Student: The target is deoxyuridine 5'-triphosphate nucleotidohydrolase from Rickettsia prowazekii: MTIIEVKIKKLENFLGNLPEYATEHSAGMDLVAANEQSITIKVGSIQLIPTGIAIALPESFEAQIRPRSGLAVKHGITVANSPGTIDADYRGEIKVLLINLGNKDFIIEKGMRIAQMIIAKYERVLWAETSILTETMRGRGGFGSTGL

The starting minibinder is: SIAKEFKKIKKRFKKLVKEASKLDLSPLSKDDKAEASEKIEKFRKVYNVLLKQDGPENEESKIILKFFAESLQNFRKEKAAIKAAIAEAEAAAQ

Here is the predicted structure of the unmutated complex.
Amino acid sequence: MTIIEVKIKKLENFLGNLPEYATEHSAGMDLVAANEQSITIKVGSIQLIPTGIAIALPESFEAQIRPRSGLAVKHGITVANSPGTIDADYRGEIKVLLINLGNKDFIIEKGMRIAQMIIAKYERVLWAETSILTETMRGRGGFGSTGL
Amino acid sequence: SIAKEFKKIKKRFKKLVKEASKLDLSPLSKDDKAEASEKIEKFRKVYNVLLKQDGPENEESKIILKFFAESLQNFRKEKAAIKAAIAEAEAAAQ
Repeated sequence: MTIIEVKIKKLENFLGNLPEYATEHSAGMDLVAANEQSITIKVGSIQLIPTGIAIALPESFEAQIRPRSGLAVKHGITVANSPGTIDADYRGEIKVLLINLGNKDFIIEKGMRIAQMIIAKYERVLWAETSILTETMRGRGGFGSTGL
Repeated sequence: SIAKEFKKIKKRFKKLVKEASKLDLSPLSKDDKAEASEKIEKFRKVYNVLLKQDGPENEESKIILKFFAESLQNFRKEKAAIKAAIAEAEAAAQ
């Protein structure tokens, strides 16, 4: 397993510990709310929640902000990270966009785990156009409707 | 301006919800009908959240605008899939 260094800055509203992996095999780290006062996400509303951190990703890496399943399943709170992918040149505070599509108001307190962050390497491509592809055992059956 | 972009996206979202609400789901199986109904209700809920946005000129509004633009594009694909499922179910019943 390759470990990379990512510079991280604590902003003035930061409190607690830097994001950590929950287990040795975790792909993501929990992001924690850094709002100074409680934020109520009313039913049918959307709120940006600060995390108190900013990062500098190495070239060819991105950060992805993903929902926590418990928040989504139990409370109808979904994450639309903004920006959806954190590019290597973004230096602003990481903020989590939460929308309440549930049936009860939900309160975000400082220190709550509100999302997961995954650091991922990506490759850029150069197309080699062809009229013929080599066949595989899978063939043309790679796309599935259940991917919804 | 950001407010102008919000006005544009609200109009497009309204059209999506209106068109989706007019779909006749009756040809679909019980499970498919339930799934389609749930998705269409989500379109309405997200649209109602969008309607509350003022779109002030700041970075937060840009982030929120991007979310709704992406949601609209995804919901259009879901609506198209529901329409295709209805058409397929209608053909199978012939």

Every structure and effect on binding discussed here is computed rather than measured.

What does Ile9Leu do? Binder Ile9, in helix 1, has no lasting contact with the target.

Tutor: Predicted affinity increases slightly, and this variant becomes the reference, the design that new mutations build on and are compared with. Leu9 makes no regular target contact either, so the contacts don't explain the gain.

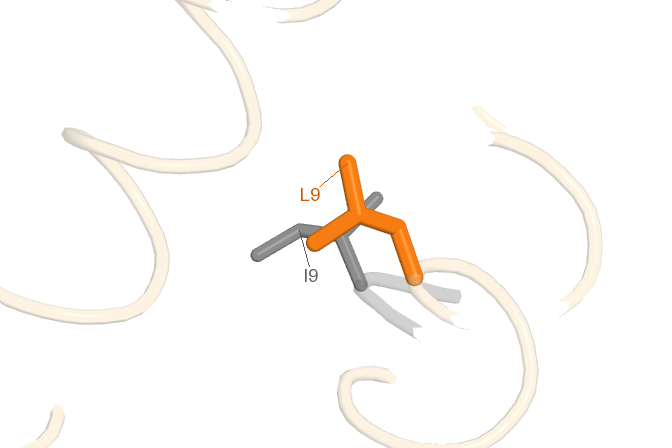
Ile9Leu, with the old side chain gray and the new one orange; target residues, blue in close-ups, are too distant to appear here. These views use one predicted model apiece and draw its polar contacts as dashes; the description keeps to bonds found in a majority of the models.

Student: Binder Glu60, in helix 3, rests against target Leu48. What about Glu60Trp?

Tutor: Predicted affinity decreases sharply, and the binder can't be placed reliably. A bulky ring may fit poorly here, or the lost negative charge may matter.

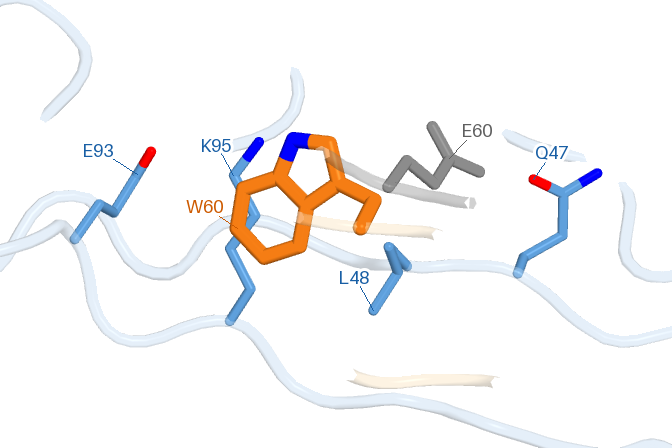
Glu60Trp with target Gln47, Leu48, Glu93 and Lys95.

Student: And Glu60Phe, at the same contact with target Leu48?

Tutor: Again there is a large decrease in predicted affinity, with no trustworthy binding arrangement. Both results suggest that an aromatic ring is a poor substitute for this acid, and the reference keeps Glu60.

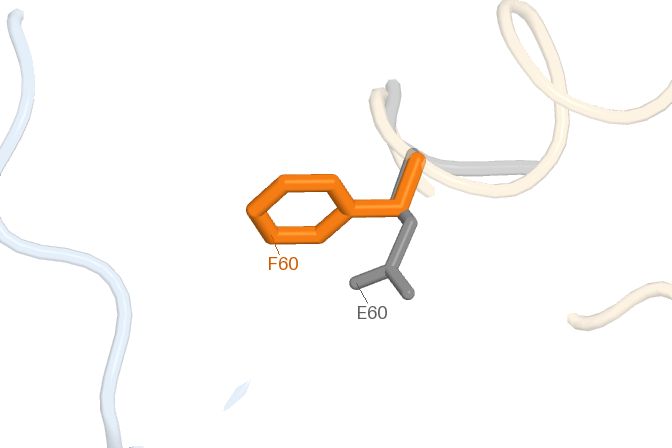
Glu60Phe, with the old binder overlaid on the new pose and no target residue near enough to draw.

Student: Binder Val49, in helix 2, touches target Gly44, Ser45, Ile46 and Ile99. How does Val49Phe fare?

Tutor: Predicted affinity decreases greatly. The new contacts are uncertain, but valine lies against the target's strands, where a phenyl ring plausibly lacks room.

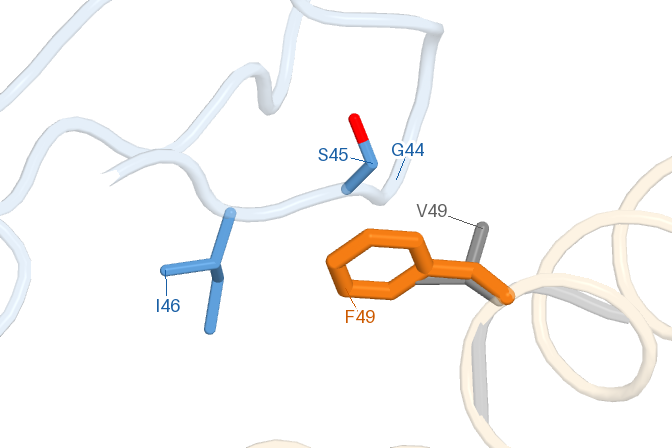
Val49Phe with target Gly44, Ser45 and Ile46, the old binder overlaid on the new pose.

Student: What does Val49Trp do at that same patch?

Tutor: It also decreases predicted affinity steeply and leaves the binder's placement in doubt. That fits the idea of limited space, so Val49 stays.

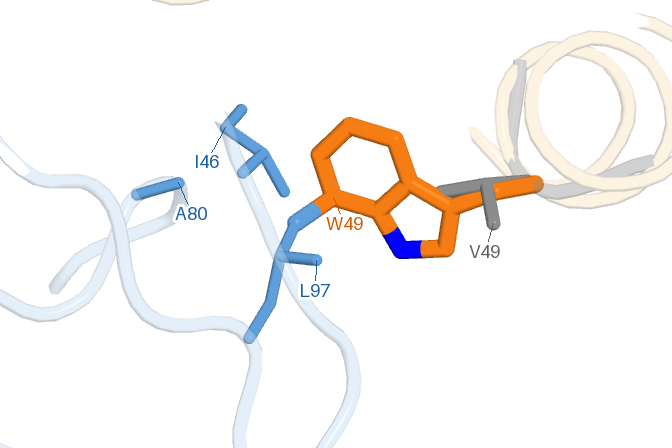
Val49Trp with target Ile46, Ala80 and Leu97, the old binder overlaid on the new pose.

Student: What about Asp32Leu/Glu60Asp/Ile63Leu? Binder Asp32, in helix 2, has no stable target contact, while Glu60 and Ile63, in helix 3, both touch target Leu48.

Tutor: Predicted affinity is about unchanged, and the reference stands. The binder shifts: its Leu32 meets target Phe143, Asp60 keeps target Leu48 and forms a salt bridge with target Lys95, and Leu63 moves to target Tyr90 and Lys95. Meanwhile binder Phe67 loses target Ile46, Ala80 and Ile99, so gains and losses may cancel.

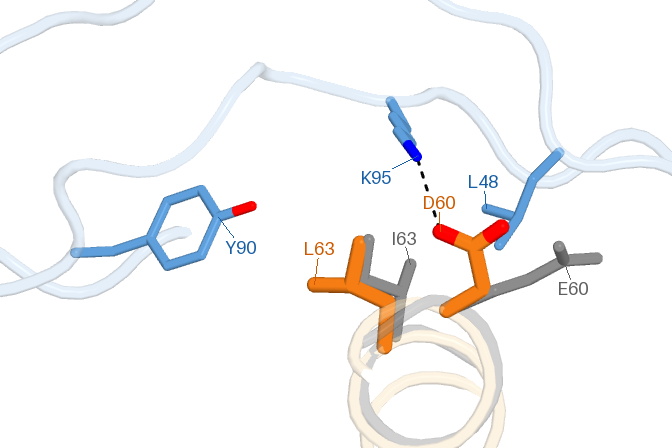
Ile63Leu and Glu60Asp with target Leu48, Tyr90 and Lys95, the old binder overlaid on the new pose.

Student: And Ile2Leu/Val49Ala/Leu65Phe? Binder Ile2 in helix 1 and Leu65 in helix 3 lack regular target contacts, whereas Val49 covers that strand patch around target Ser45 and Ile99.

Tutor: Predicted affinity decreases, and none of these is kept. No dependable arrangement emerges. Alanine might cover the patch less well, or Phe65 might disturb the binder's own packing, but this variant can't separate the causes.

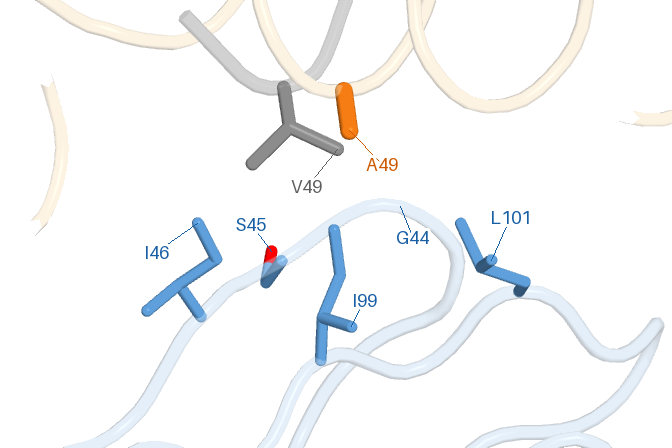
Val49Ala with target Gly44, Ser45, Ile46, Ile99 and Leu101.

Student: Glu70Gln/Ser71Ala/Lys77Arg changes three helix 3 residues, none consistently touching the target. What happens?

Tutor: Predicted affinity increases, and all three enter the reference. The binder repositions, with Gln70 hydrogen-bonding to target Asn81 and touching target Gly84, and Ala71 lying against that same asparagine. Arg77 has no steady partner. Elsewhere, binder Lys52 gains a hydrogen bond to the backbone of target Gly44. A neutral amide and a small methyl group may suit this target loop, though no single mutation can take the credit.

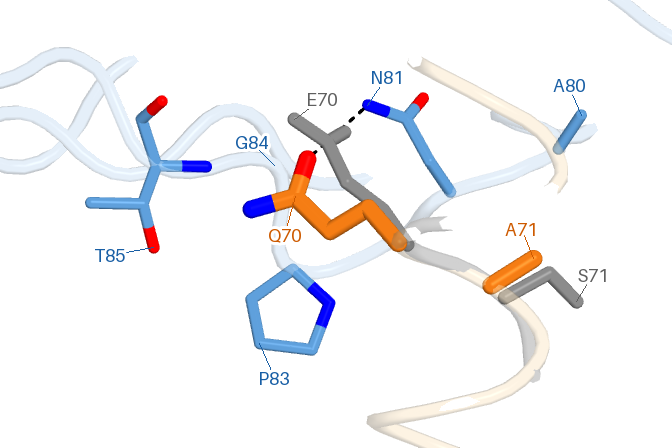
Glu70Gln and Ser71Ala with target Ala80, Asn81, Pro83, Gly84 and Thr85, the old binder overlaid on the new pose.

Student: Now binder Val46, in helix 2, touches target Ile99. In helix 3, Phe68 touches target Ile46 and Leu97, and Gln70 engages target Asn81 and Gly84. What does Val46Trp/Phe68Val/Gln70Tyr do?

Tutor: It brings a large decrease in predicted affinity and is set aside. The complex is too uncertain to show new contacts. Crowding by the rings, reduced hydrophobic coverage at 68 and loss of the glutamine's hydrogen bond could each contribute.

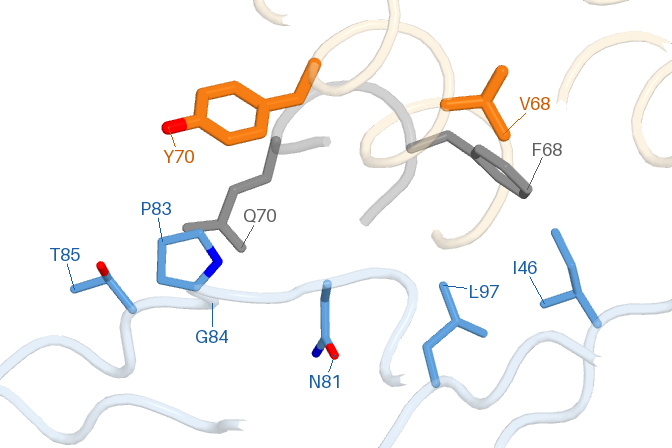
Gln70Tyr and Phe68Val with target Ile46, Asn81, Pro83, Gly84, Thr85 and Leu97.

Student: What about Ile63Leu alone, where the binder's isoleucine meets target Leu48?

Tutor: Predicted affinity hardly moves, so Ile63 remains. Leucine keeps target Leu48 and adds target Lys95, while binder Asn74 loses its hydrogen bond to the backbone of target Pro83. These similarly sized hydrophobic side chains appear to serve about equally.

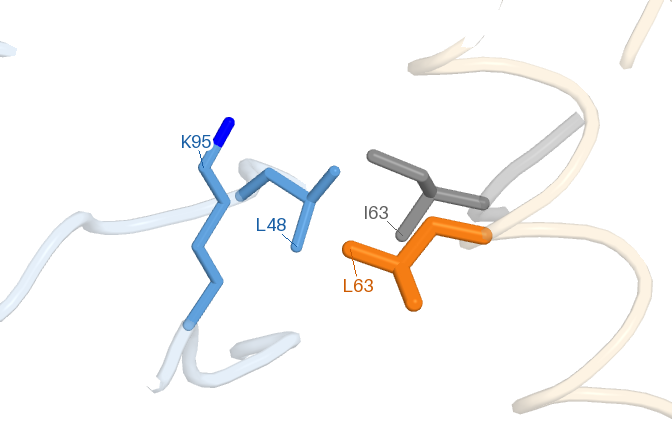
Ile63Leu with target Leu48 and Lys95.

Student: Binder Asp54 sits in a loop, with no persistent target contact. Does Asp54Glu matter?

Tutor: Predicted affinity stays essentially level, and the mutation isn't kept. Glutamate preserves the charge and likewise finds no partner, which probably explains the result.

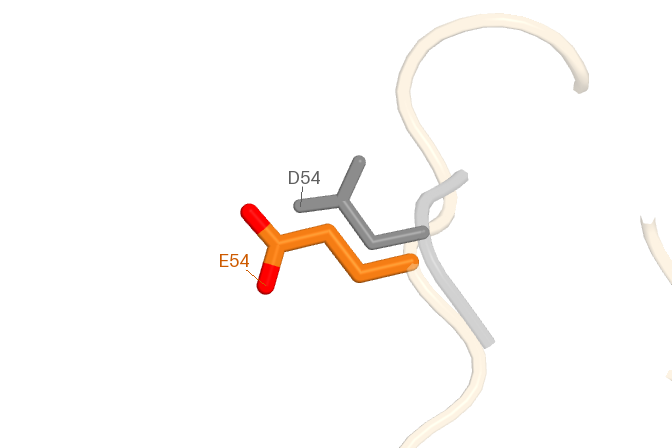
Asp54Glu, with no target residue near enough to draw.

Student: And Ile2Leu/Val49Ala/Asn58Asp? Binder Val49 now touches target Gly44, Ser45 and Ile99, while Ile2 and the loop residue Asn58 have no regular target contacts.

Tutor: There is little change in predicted affinity, so the reference holds. Ala49 retains only target Ile99, and Leu2 and Asp58 stay unengaged. New hydrogen bonds, including one from binder Lys52 to target Ser45, may compensate. Alanine thus seems tolerable here, and the earlier decrease with Val49Ala could reflect Leu65Phe or the different reference.

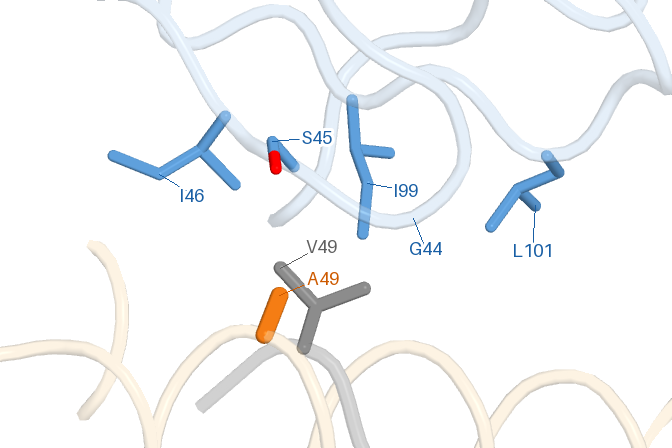
Val49Ala with target Gly44, Ser45, Ile46, Ile99 and Leu101.

Student: Binder Phe67, in helix 3, lies against target Leu48, Asn81 and Leu97. What comes of Phe67Met?

Tutor: A slight increase in predicted affinity, and Met67 joins the reference. It touches the same residues, so the contacts alone don't explain the gain. Perhaps its flexible, nonpolar chain fits between them more easily than a rigid ring.

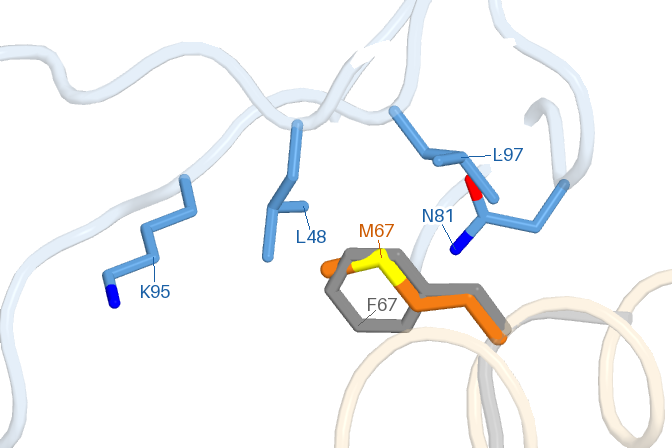
Phe67Met with target Leu48, Asn81, Lys95 and Leu97.

Student: With methionine now against target Leu48, Asn81 and Leu97, what does Met67His do?

Tutor: Predicted affinity decreases sharply, so Met67 stays. Histidine hydrogen-bonds to target Asn81 and keeps target Leu97, but loses Leu48. Binder Gln70 also loses its hydrogen bonds to target Asn81 and the Thr85 backbone. The polar ring may suit the leucines poorly and compete with Gln70, so a new hydrogen bond need not be a net gain.

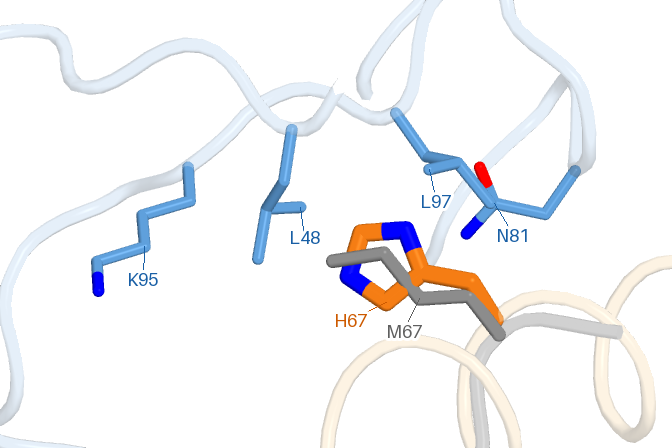
Met67His with target Leu48, Asn81, Lys95 and Leu97.

Student: How about Asp32Phe/Met67Leu/Glu88Thr? Binder Asp32 has no steady partner, Met67 has those same contacts, and Glu88, in helix 3, grazes target Ser145.

Tutor: Predicted affinity decreases, and the variant is dropped. Phe32 finds no lasting contact, Thr88 only brushes target Phe143, and Leu67 keeps target Asn81 and Leu97 but loses Leu48. Phenylalanine and methionine at 67 both reach target Leu48, unlike histidine and leucine, so that contact may matter, although the other mutations cloud the comparison.

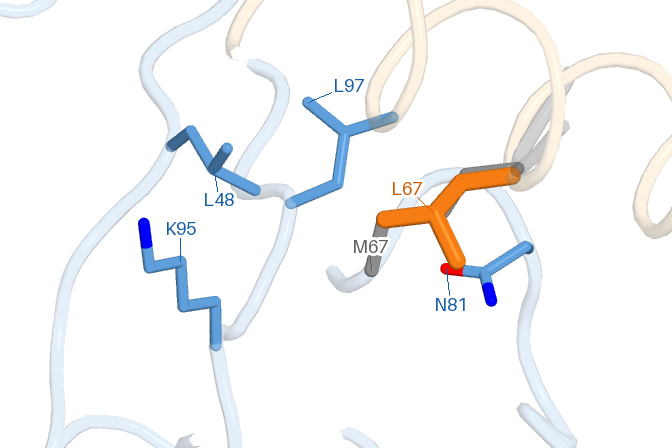
Met67Leu with target Leu48, Asn81, Lys95 and Leu97.

Student: Binder Glu60 now only skims target Leu48. What does Glu60Asp do by itself?

Tutor: Predicted affinity increases slightly, making this the reference. Asp60 settles against target Leu48 and forms a salt bridge with target Lys95, which binder Ile63 now touches too. The shorter acid probably positions its charge better. The same bridge brings no net gain in Asp32Leu/Glu60Asp/Ile63Leu, so its value seems to depend on context.

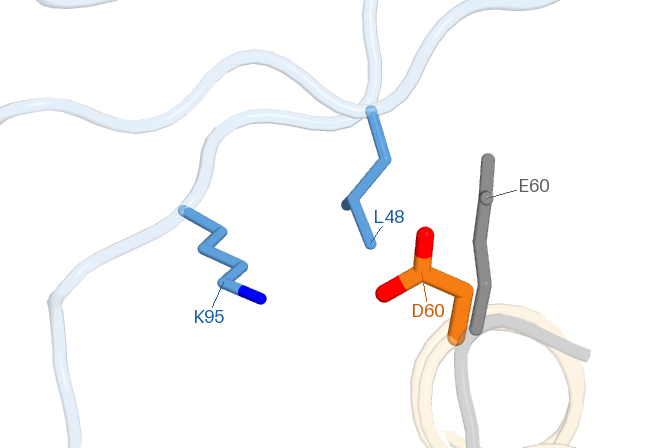
Glu60Asp with target Leu48 and Lys95.

Student: Which design is best overall?

Tutor: The one carrying Ile9Leu/Glu60Asp/Phe67Met/Glu70Gln/Ser71Ala/Lys77Arg. Its predicted affinity is far higher than the starting design's, with moderate confidence in the modelled interface. Its sequence is: SIAKEFKKLKKRFKKLVKEASKLDLSPLSKDDKAEASEKIEKFRKVYNVLLKQDGPENEDSKIILKMFAQALQNFRREKAAIKAAIAEAEAAAQ

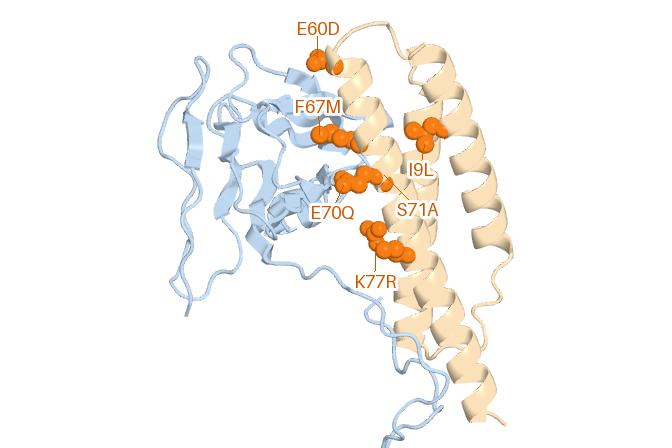
The final complex, with the target pale blue, the binder pale orange and side chains that differ from the start as orange spheres.

Student: So what does this target want from a binder?

Tutor: The predictions favor hydrophobic coverage of the target's strand residues Ile46, Leu48, Leu97 and Ile99. The binder supplies it with compact side chains at 46 and 49, isoleucine or leucine at 63, Ile64, Phe68, and a nonpolar residue at 67 that reaches target Leu48, with methionine slightly preferred.

Around that patch, they favor a short acid at binder position 60 for target Lys95, and Gln70 with a small Ala71 against the target's Asn81 loop, though those two are supported only as part of a combined change. Binder Lys52 and Asn74 add hydrogen bonds to the target's backbone.

They disfavor aromatic rings at binder positions 49 and 60, histidine at 67, and the combination of large rings at 46 and 70 with a smaller side chain at 68.